# Side-chain replacements in a nanobody modelled against a bacterial DUF4262 protein

The surface covered by the binder, on a bacterial DUF4262 domain-containing protein, comprised one face of a helix, an adjoining acidic loop and a neighbouring aromatic patch. The binder was a 119-residue nanobody. All structures and binding outcomes described here were predicted computationally, and none was measured.

Target sequence: METNERIVSRKIREDLRRYGWTVLSTVYHNVAFIHTLGLHWSYQHPDFEVLGLPEALGTALLNELAQRVKNGQRVRSGDLLEDVAEDVALWVTANPLDPEGTPLLNGRLRIIWPDNDGRYPWDADCEPCSRTQLLFPDSTMPNREELEAQALSQFALPT

Starting nanobody sequence: QVQLQESGGGLVQSGGSLRLSCAASRNIDSFLSMGWYRQAPGNQRELVASISFTGRTKYVDSVKGRFTISRDIAENTVYLQMNSLNPEDTAVYYCKGRNSLDPRTYDYWGKGTQVTVSS

Predicted structure:
């Protein structure tokens, strides 16, 4: 058990040195919770998080996004990412709850992924596998209309 | 490091069928997408079919209804069933997989397999 903590700490330090980020995972209410660490410090970009995907798949997804950030892409709340995986659109939001239901003050960007038929957790008949992103009925995850409003507000210039 | 190996190419008569296979050297359940590309002489390599991590498929218009991409996670293999082949389908077919489990490498290509359709 103490050896495992040393291995994880070494992985974090080595990944941060080599890549500028690492990917960490845990299980919360039987749902995989996966997030990056280090994008803020290394690339002045929010870290990413994703729920409900298997660990290996979620890790691959977040490494893909982190690599894009390293290469200069900027991702914002309300974005729809259509080029990360073929024919899959990923919504982005800055206002998720953490795994314990607490609002994040300087939070990560949550990635919202669709089921096999392109339905999201806010859609009727979304498959249970994709609905696992909703940890409980009161999830504060934005719906499509709220995400579109977030995207549009990014073009509003204060005067 | 992931290695992709194509098989199933060859010579076939117009109207015939072939099934291409792409065996991966490790589990494909962590691939964000896998797909088939083709390159005819003098042309750029083009997407033929892809399958995403959600299971959604995409096809170039010229093969819709004739080609079917599928995967067998237990066998670490992606397939391309090609029916109603015509001479315009003649090309080298490449398997591609996108996997970023290793942050340094996220696109893997096979060496290709030749498909030749005679008239």
């Amino acid at each position: 058990m103490e050896t495992n903590e040393r291995i994880v700490s070494r992985k974090i330090r080595e990944d941060l040195r080599r890549y500028g980020w690492t990917v960490l995972s845990t299980v919360y209410h039987n749902v995989a919770f996966i997030h990056t660490l280090g994008l803020h410090w290394s690339y002045q970009h929010p870290d990413f998080e994703v729920l409900g995907l298997p660990e290996a798949l979620g890790t691959a997804l977040l490494n893909e996004l982190a690599q894009r950030v390293k290469n200069g892409q900027r991702v914002r709340s309300g974005d729809l990412l259509e080029d990360v995986a073929e024919d899959v659109a990923l919504w982005v939001t800055a206002n998720p709850l953490d795994p314990e239901g607490t609002p994040l003050l300087n939070g990560r960007l949550r990635i919202i992924w669709p089921d096999n038929d392109g339905r999201y957790p806010w859609d009727a008949d979304c498959e249970p596998c994709s609905r696992t992103q909703l940890l409980f009925p009161d999830s504060t995850m934005p719906n499509r209309e709220e995400l579109e409003a977030q995207a549009l507000s990014q073009f509003a210039l204060p005067t | 490091q992931v290695q992709l190996q194509e098989s199933g190419g060859g010579l076939v008569q117009s109207g015939g069928s072939l099934r291409l296979s792409c065996a991966a050297s490790r589990n494909i359940d962590s691939f964000l997408s896998m797909g088939w590309y083709r390159q005819a002489p003098g042309n750029q390599r083009e997407l033929v079919a892809s399958i995403s991590f959600t299971g959604r498929t995409k096809y170039v218009d010229s093969v819709k209804g004739r080609f079917t991409i599928s995967r067998d996670i237990a066998e670490n293999t992606v397939y391309l069933q090609m029916n109603s082949l015509n001479p315009e389908d003649t090309a080298v077919y490449y398997c591609k997989g996108r996997n970023s489990l290793d942050p340094r490498t996220y696109d893997y290509w096979g060496k290709g397999t030749q498909v030749t359709v005679s008239s």

Numbering runs sequentially along each chain and follows no antibody scheme. Initially, the binder's CDR1 lay against the target helix around A60, CDR2 met the loop around E86 and D87, and CDR3 reached from the helix to Y19 and W21. Each candidate was built from, and compared with, the best design at that point, termed the working design.

## T105V

The T105V candidate was predicted to be a weaker binder than the starting design. The binder's T105, in CDR3, had made no steady target contact, and the valine variant could not be placed with confidence. The contacts offered no explanation.

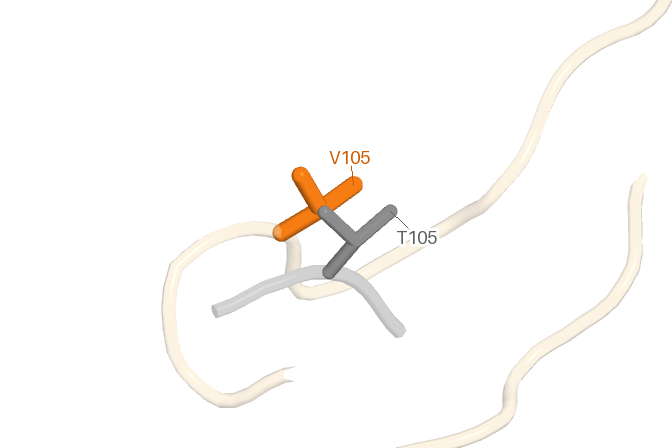
T105V, with no target residue near enough to draw; close-ups show old side chains in gray, new ones in orange and target residues in blue. Each close-up shows one of several predicted models, with close polar atoms joined by dashes; the description keeps to bonds found in a majority of the models.

## L32Y

Assessed against the target, L32Y gave a loss in predicted affinity. The binder's L32, in CDR1, had rested on A60, L61 and E64 of the target helix. No reliable complex emerged with tyrosine, whose large, polar-tipped ring may have fitted this surface poorly.

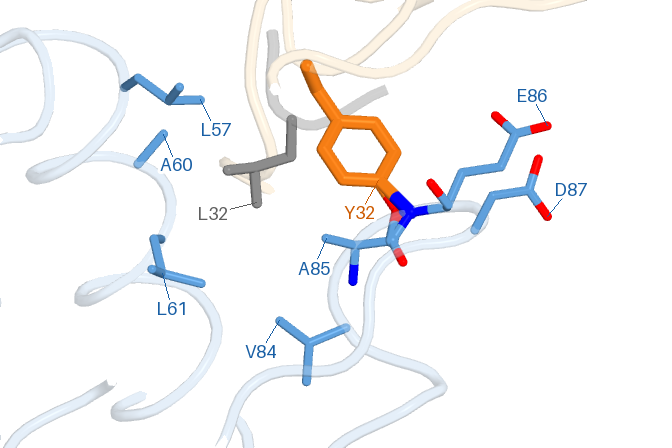
L32Y beside target residues L57, A60, L61 and V84 to D87.

## F31L

Following F31L, the binder was expected to bind less tightly. Its F31 had only grazed the target's L57, and the leucine variant's position was uncertain. The ring may have supported the shape of CDR1, although the contacts could not establish this.

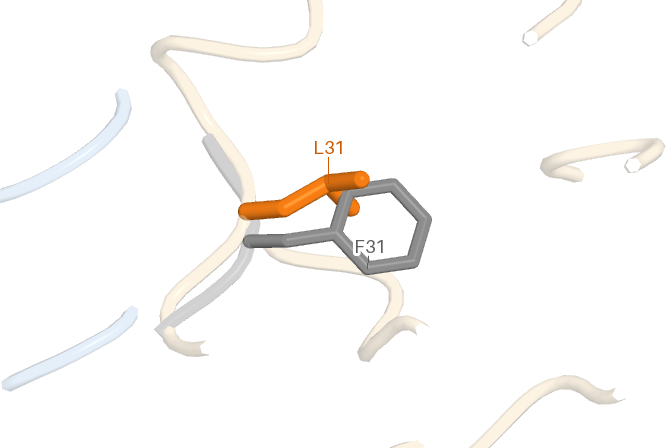
F31L, with no target residue close enough to appear.

## G55S, P103I and Y106D

With G55S, P103I and Y106D together, predicted affinity was lower than for the working design. The binder's G55 had brushed target N116, P103 had lain against target Y19 and W21, and Y106 had met target Q67. No dependable binding mode was found, and no single replacement could be blamed.

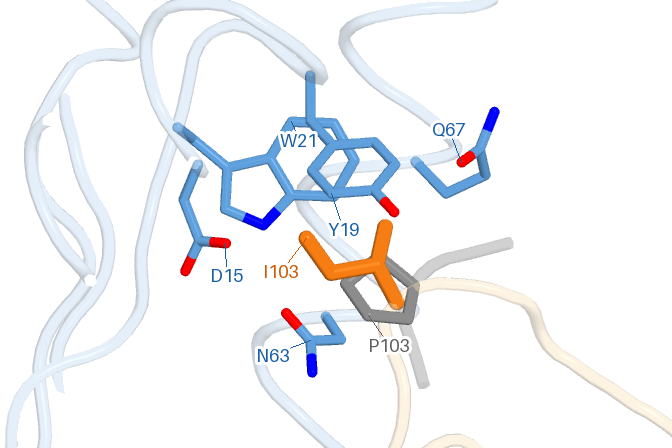
P103I among target residues D15, Y19, W21, N63 and Q67.

## R56K, R98W and S100M

Computed affinity decreased after R56K, R98W and S100M. The binder's R56 and R98 had formed salt bridges with target D87 and E64, respectively, and S100 had hydrogen-bonded to E64. Tryptophan and methionine removed polar partners for that glutamate, a plausible cost, but the complex was uncertain and the three effects were inseparable.

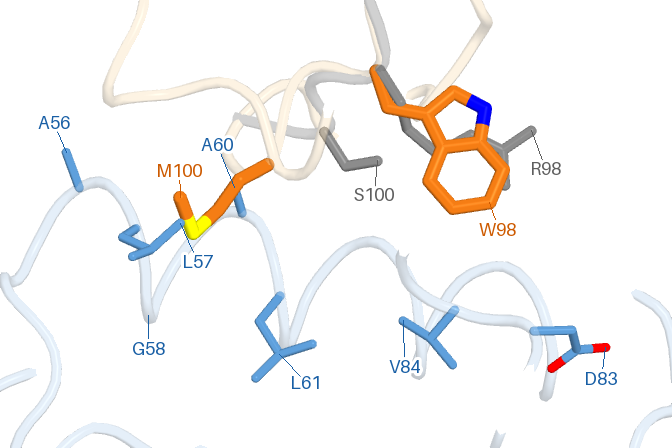
S100M and R98W laid onto the earlier design's pose, near target residues A56, L57, A60, L61 and V84.

## S50D

The S50D candidate was modelled as a weaker binder than the working design. The binder's S50, in CDR2, had sat against target E86. Aspartate would put one negative charge beside another, and repulsion may explain why no convincing complex formed.

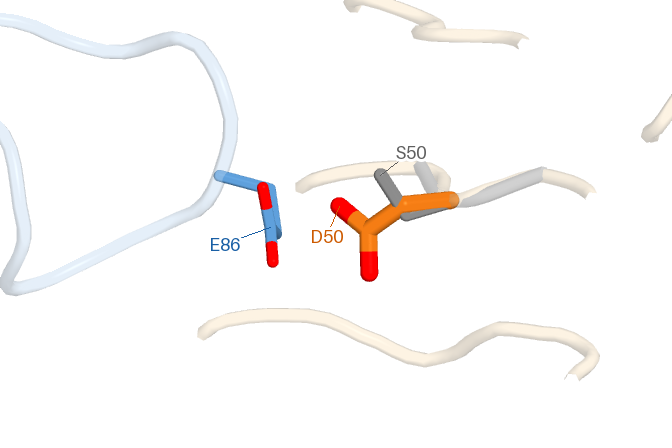
S50D laid onto the earlier design's pose, beside target E86.

## F53Y

F53Y brought a loss in predicted affinity. The binder's F53 had occupied a hydrophobic patch formed by target L53, L57, A85 and V88. The tyrosine variant could not be docked reliably, perhaps because its added hydroxyl was costly to bury among nonpolar side chains.

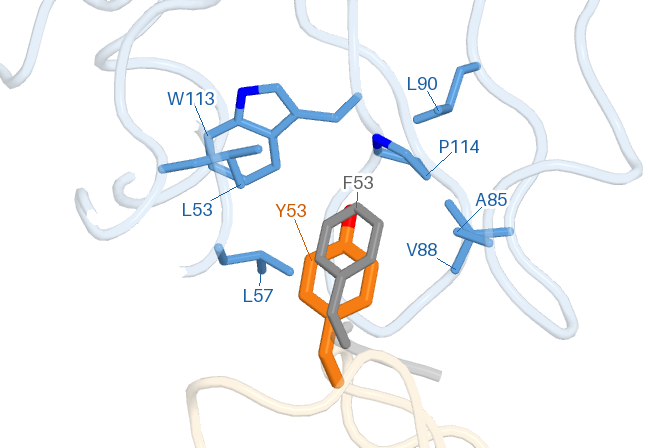
F53Y with target residues L53, L57, A85, V88, L90 and W113.

## P103N

Following P103N, the binder was predicted to bind far more tightly. Asparagine kept proline's contacts with target Y19 and W21 and added a hydrogen bond to the W21 backbone, which proline, lacking a donor, could not supply. This probably anchored CDR3.

Elsewhere, the binder's F53 reached target W113 and the backbone of binder D102 bonded to target Y19, while the salt bridge from binder K58 to target E86 disappeared. This candidate became the working design.

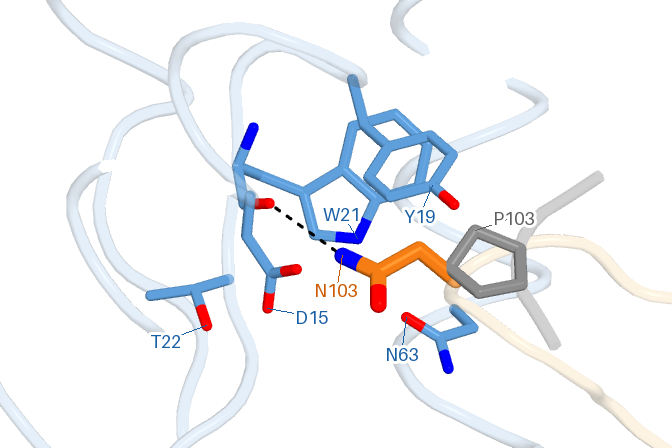
P103N with target residues D15, Y19, W21, T22 and N63.

## N103Q

Predicted affinity with N103Q was lower than for the working design. Glutamine still lay against target Y19 and W21, but hydrogen-bonded to target D15 in place of the W21 backbone. The extra methylene apparently carried the amide past its former partner. The binder's R56 also lost a backbone hydrogen bond with target N116.

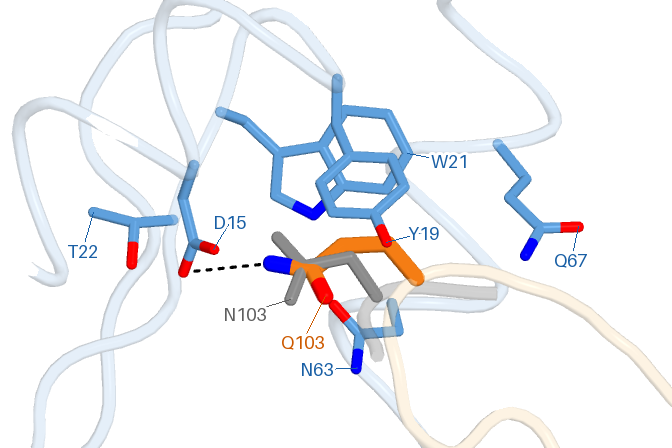
N103Q near target residues D15, Y19, W21, N63 and Q67.

## F53H, S100A and T105K

Computed affinity fell sharply after F53H, S100A and T105K, and no trustworthy complex was obtained. Histidine brought polarity to the hydrophobic patch, alanine removed the hydroxyl through which binder S100 had bonded to target N63, and lysine displaced a threonine that by then touched target N63 and E64. Any of these could have contributed.

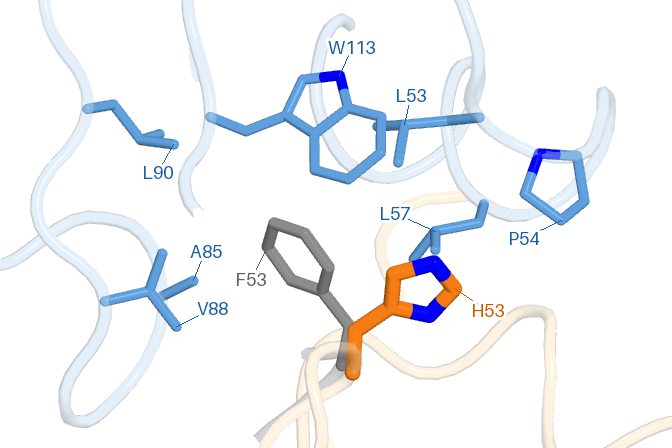
F53H laid onto the earlier design's pose, amid target residues L53, L57, A85, V88 and W113.

## N103M

The N103M candidate was predicted to be a much weaker binder than the working design. Methionine contacted target D15, Y19 and W21 but lacked the hydrogen bond to the W21 backbone, and binder F53 lost touch with target W113. A salt bridge gained between binder R56 and target D87 did not compensate. Since proline, glutamine and methionine all touched the same two rings, asparagine's advantage probably lay in its hydrogen bond.

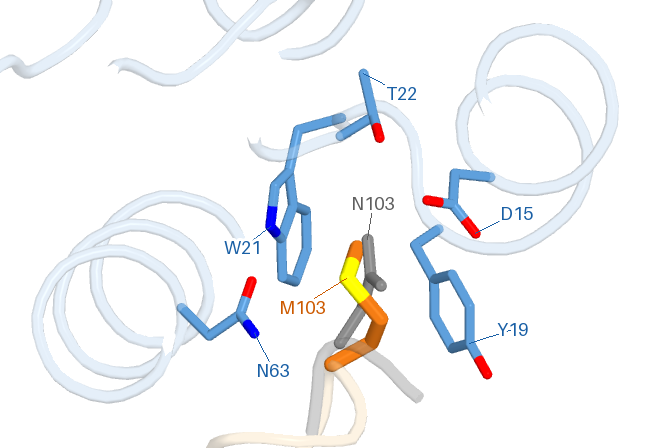
N103M with target residues D15, Y19, W21, T22 and N63.

## S52W

S52W produced a large loss in modelled affinity. The binder's S52 had only skimmed target E86 and V88, whereas tryptophan pressed against L57, A85, D87 and V88 and made a backbone hydrogen bond with D87. However, the neighbouring binder F53 lost target A85 and V88, suggesting that the indole gained its contacts by crowding out a better-placed ring.

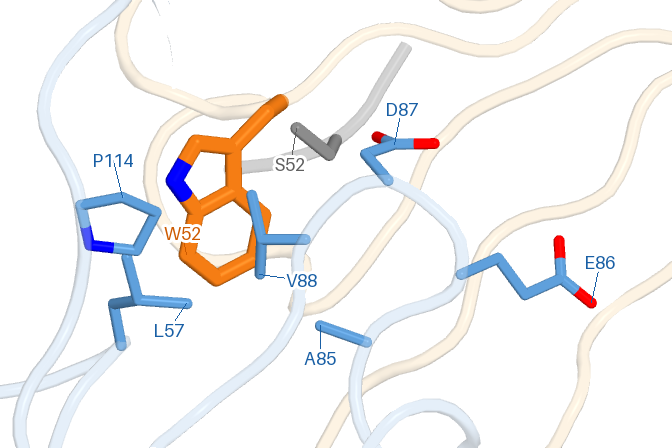
S52W against target residues L57 and A85 to V88.

## S30Y, F53G and T54M

Following S30Y, F53G and T54M, the binder was expected to bind far less tightly, with no credible placement on the target. Larger side chains replaced binder S30 and T54, which had touched target A56 and V88, respectively. Glycine removed the ring that had filled the hydrophobic patch, a likely cause that this combination could not isolate.

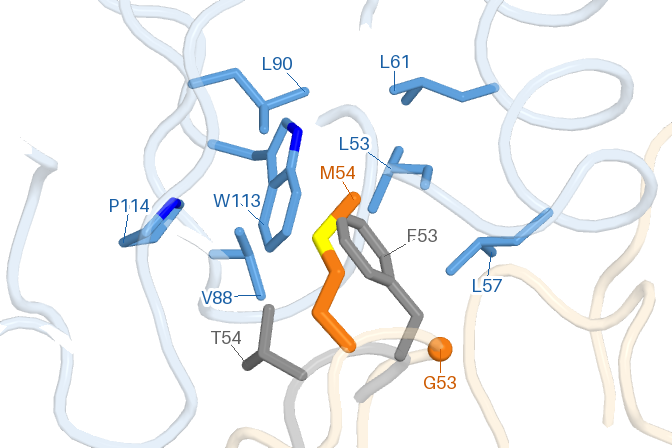
T54M and F53G near target residues L53, L57, L61, V88 and W113.

## T105V with N103 present

Predicted affinity with T105V was higher than for the working design, and the replacement was carried forward. Valine kept threonine's packing against target N63 and E64, gave up the hydrogen bond to E64 and gained a backbone hydrogen bond with target Q67. The same replacement had been unfavourable in the starting design. P103N had since brought this position against the helix, where a nonpolar side chain of similar shape may have packed better.

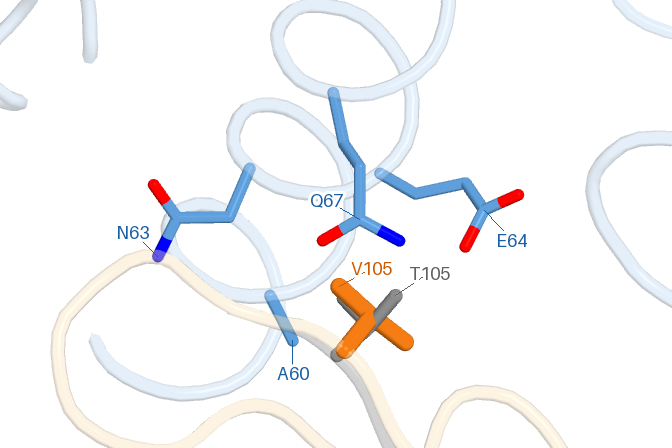
T105V beside target residues A60, N63, E64 and Q67.

## F31Y, L32N and T54H

Computed affinity decreased markedly after F31Y, L32N and T54H, leaving the binding geometry unresolved. Asparagine put a polar amide where binder L32 had met target A60 and L61, which may have been unfavourable. The added hydroxyl near target L57 and the bulkier histidine near target V88 could also have contributed.

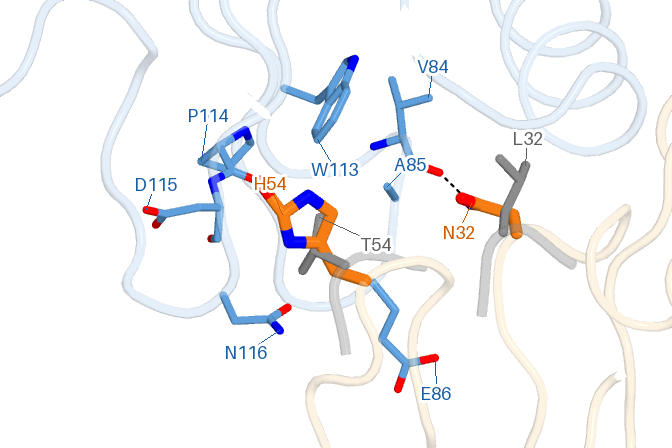
T54H and L32N with target residues V84 to E86 and W113 to N116.

## L32I, S52A and Y106E

The candidate combining L32I, S52A and Y106E was predicted to be a stronger binder, and became the working design. Isoleucine retained leucine's contacts with target A60, L61 and E64 and added V84. Alanine lightly touched target A85, E86 and V88, while neither tyrosine nor glutamate at binder position 106 made steady contact.

Elsewhere, binder F53 gained target L61, and the backbone hydrogen bond of binder D102 moved from target Y19 to N63. Closer hydrophobic packing was a plausible explanation, but no replacement could be credited individually.

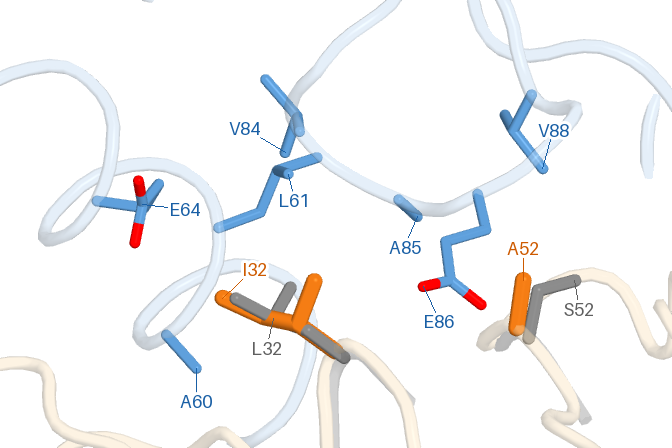
L32I and S52A with target residues A60, L61, E64, V84, A85, E86 and V88.

## F31Q

F31Q caused a large loss in predicted affinity. Like phenylalanine, glutamine scarcely reached target L57, yet binder F53 lost target L61, binder N103 lost target N63 and binder V105 lost target E64. Together with F31L, this suggested an indirect role for the ring in holding the loops in place.

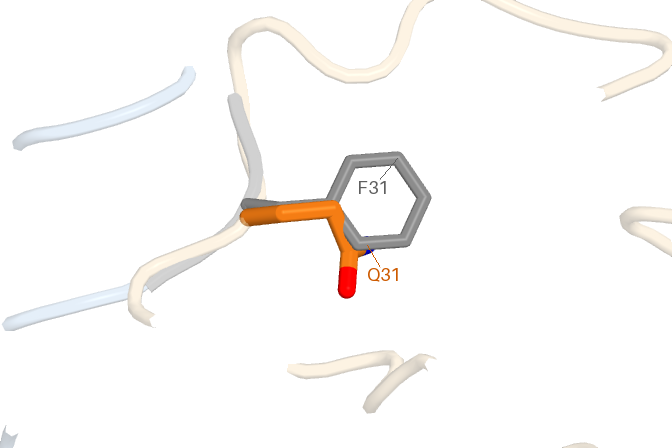
F31Q, with no target residue within drawing range.

## The resulting design

The best design overall carried L32I, S52A, P103N, T105V and Y106E. Its predicted binding was far stronger than that of the starting nanobody, and its interface was modelled with confidence.

Final nanobody sequence: QVQLQESGGGLVQSGGSLRLSCAASRNIDSFISMGWYRQAPGNQRELVASIAFTGRTKYVDSVKGRFTISRDIAENTVYLQMNSLNPEDTAVYYCKGRNSLDNRVEDYWGKGTQVTVSS

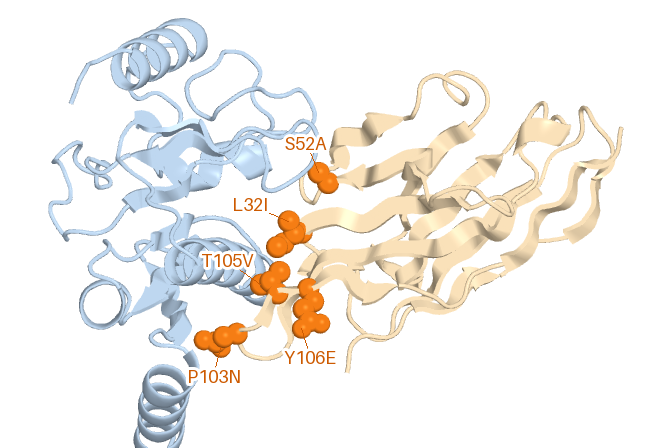
The whole final complex, with the target in pale blue, the binder in pale orange and side chains differing from the start as orange spheres.

## What the predictions favoured

The predictions favoured a hydrophobic centre: phenylalanine at binder position 53, against target L53, L57, L61, A85, V88 and W113, and a branched aliphatic residue at binder position 32, against target A60 and L61. In CDR3 they favoured asparagine at 103, whose short amide suited a hydrogen bond to the target's W21 backbone, and, with that in place, valine at 105 against the helix. Polar partners remained at the acidic margins, with binder R98 paired to target E64 and binder S50 bonded to target E86, although neither R98 nor the nearby CDR2 residue R56 was tested alone.

On the binder, the features to avoid were negative charge at 50, bulk at 52, tyrosine at 32 or 53, longer side chains at 103, and loss of phenylalanine at 31, despite its slight contact with the target.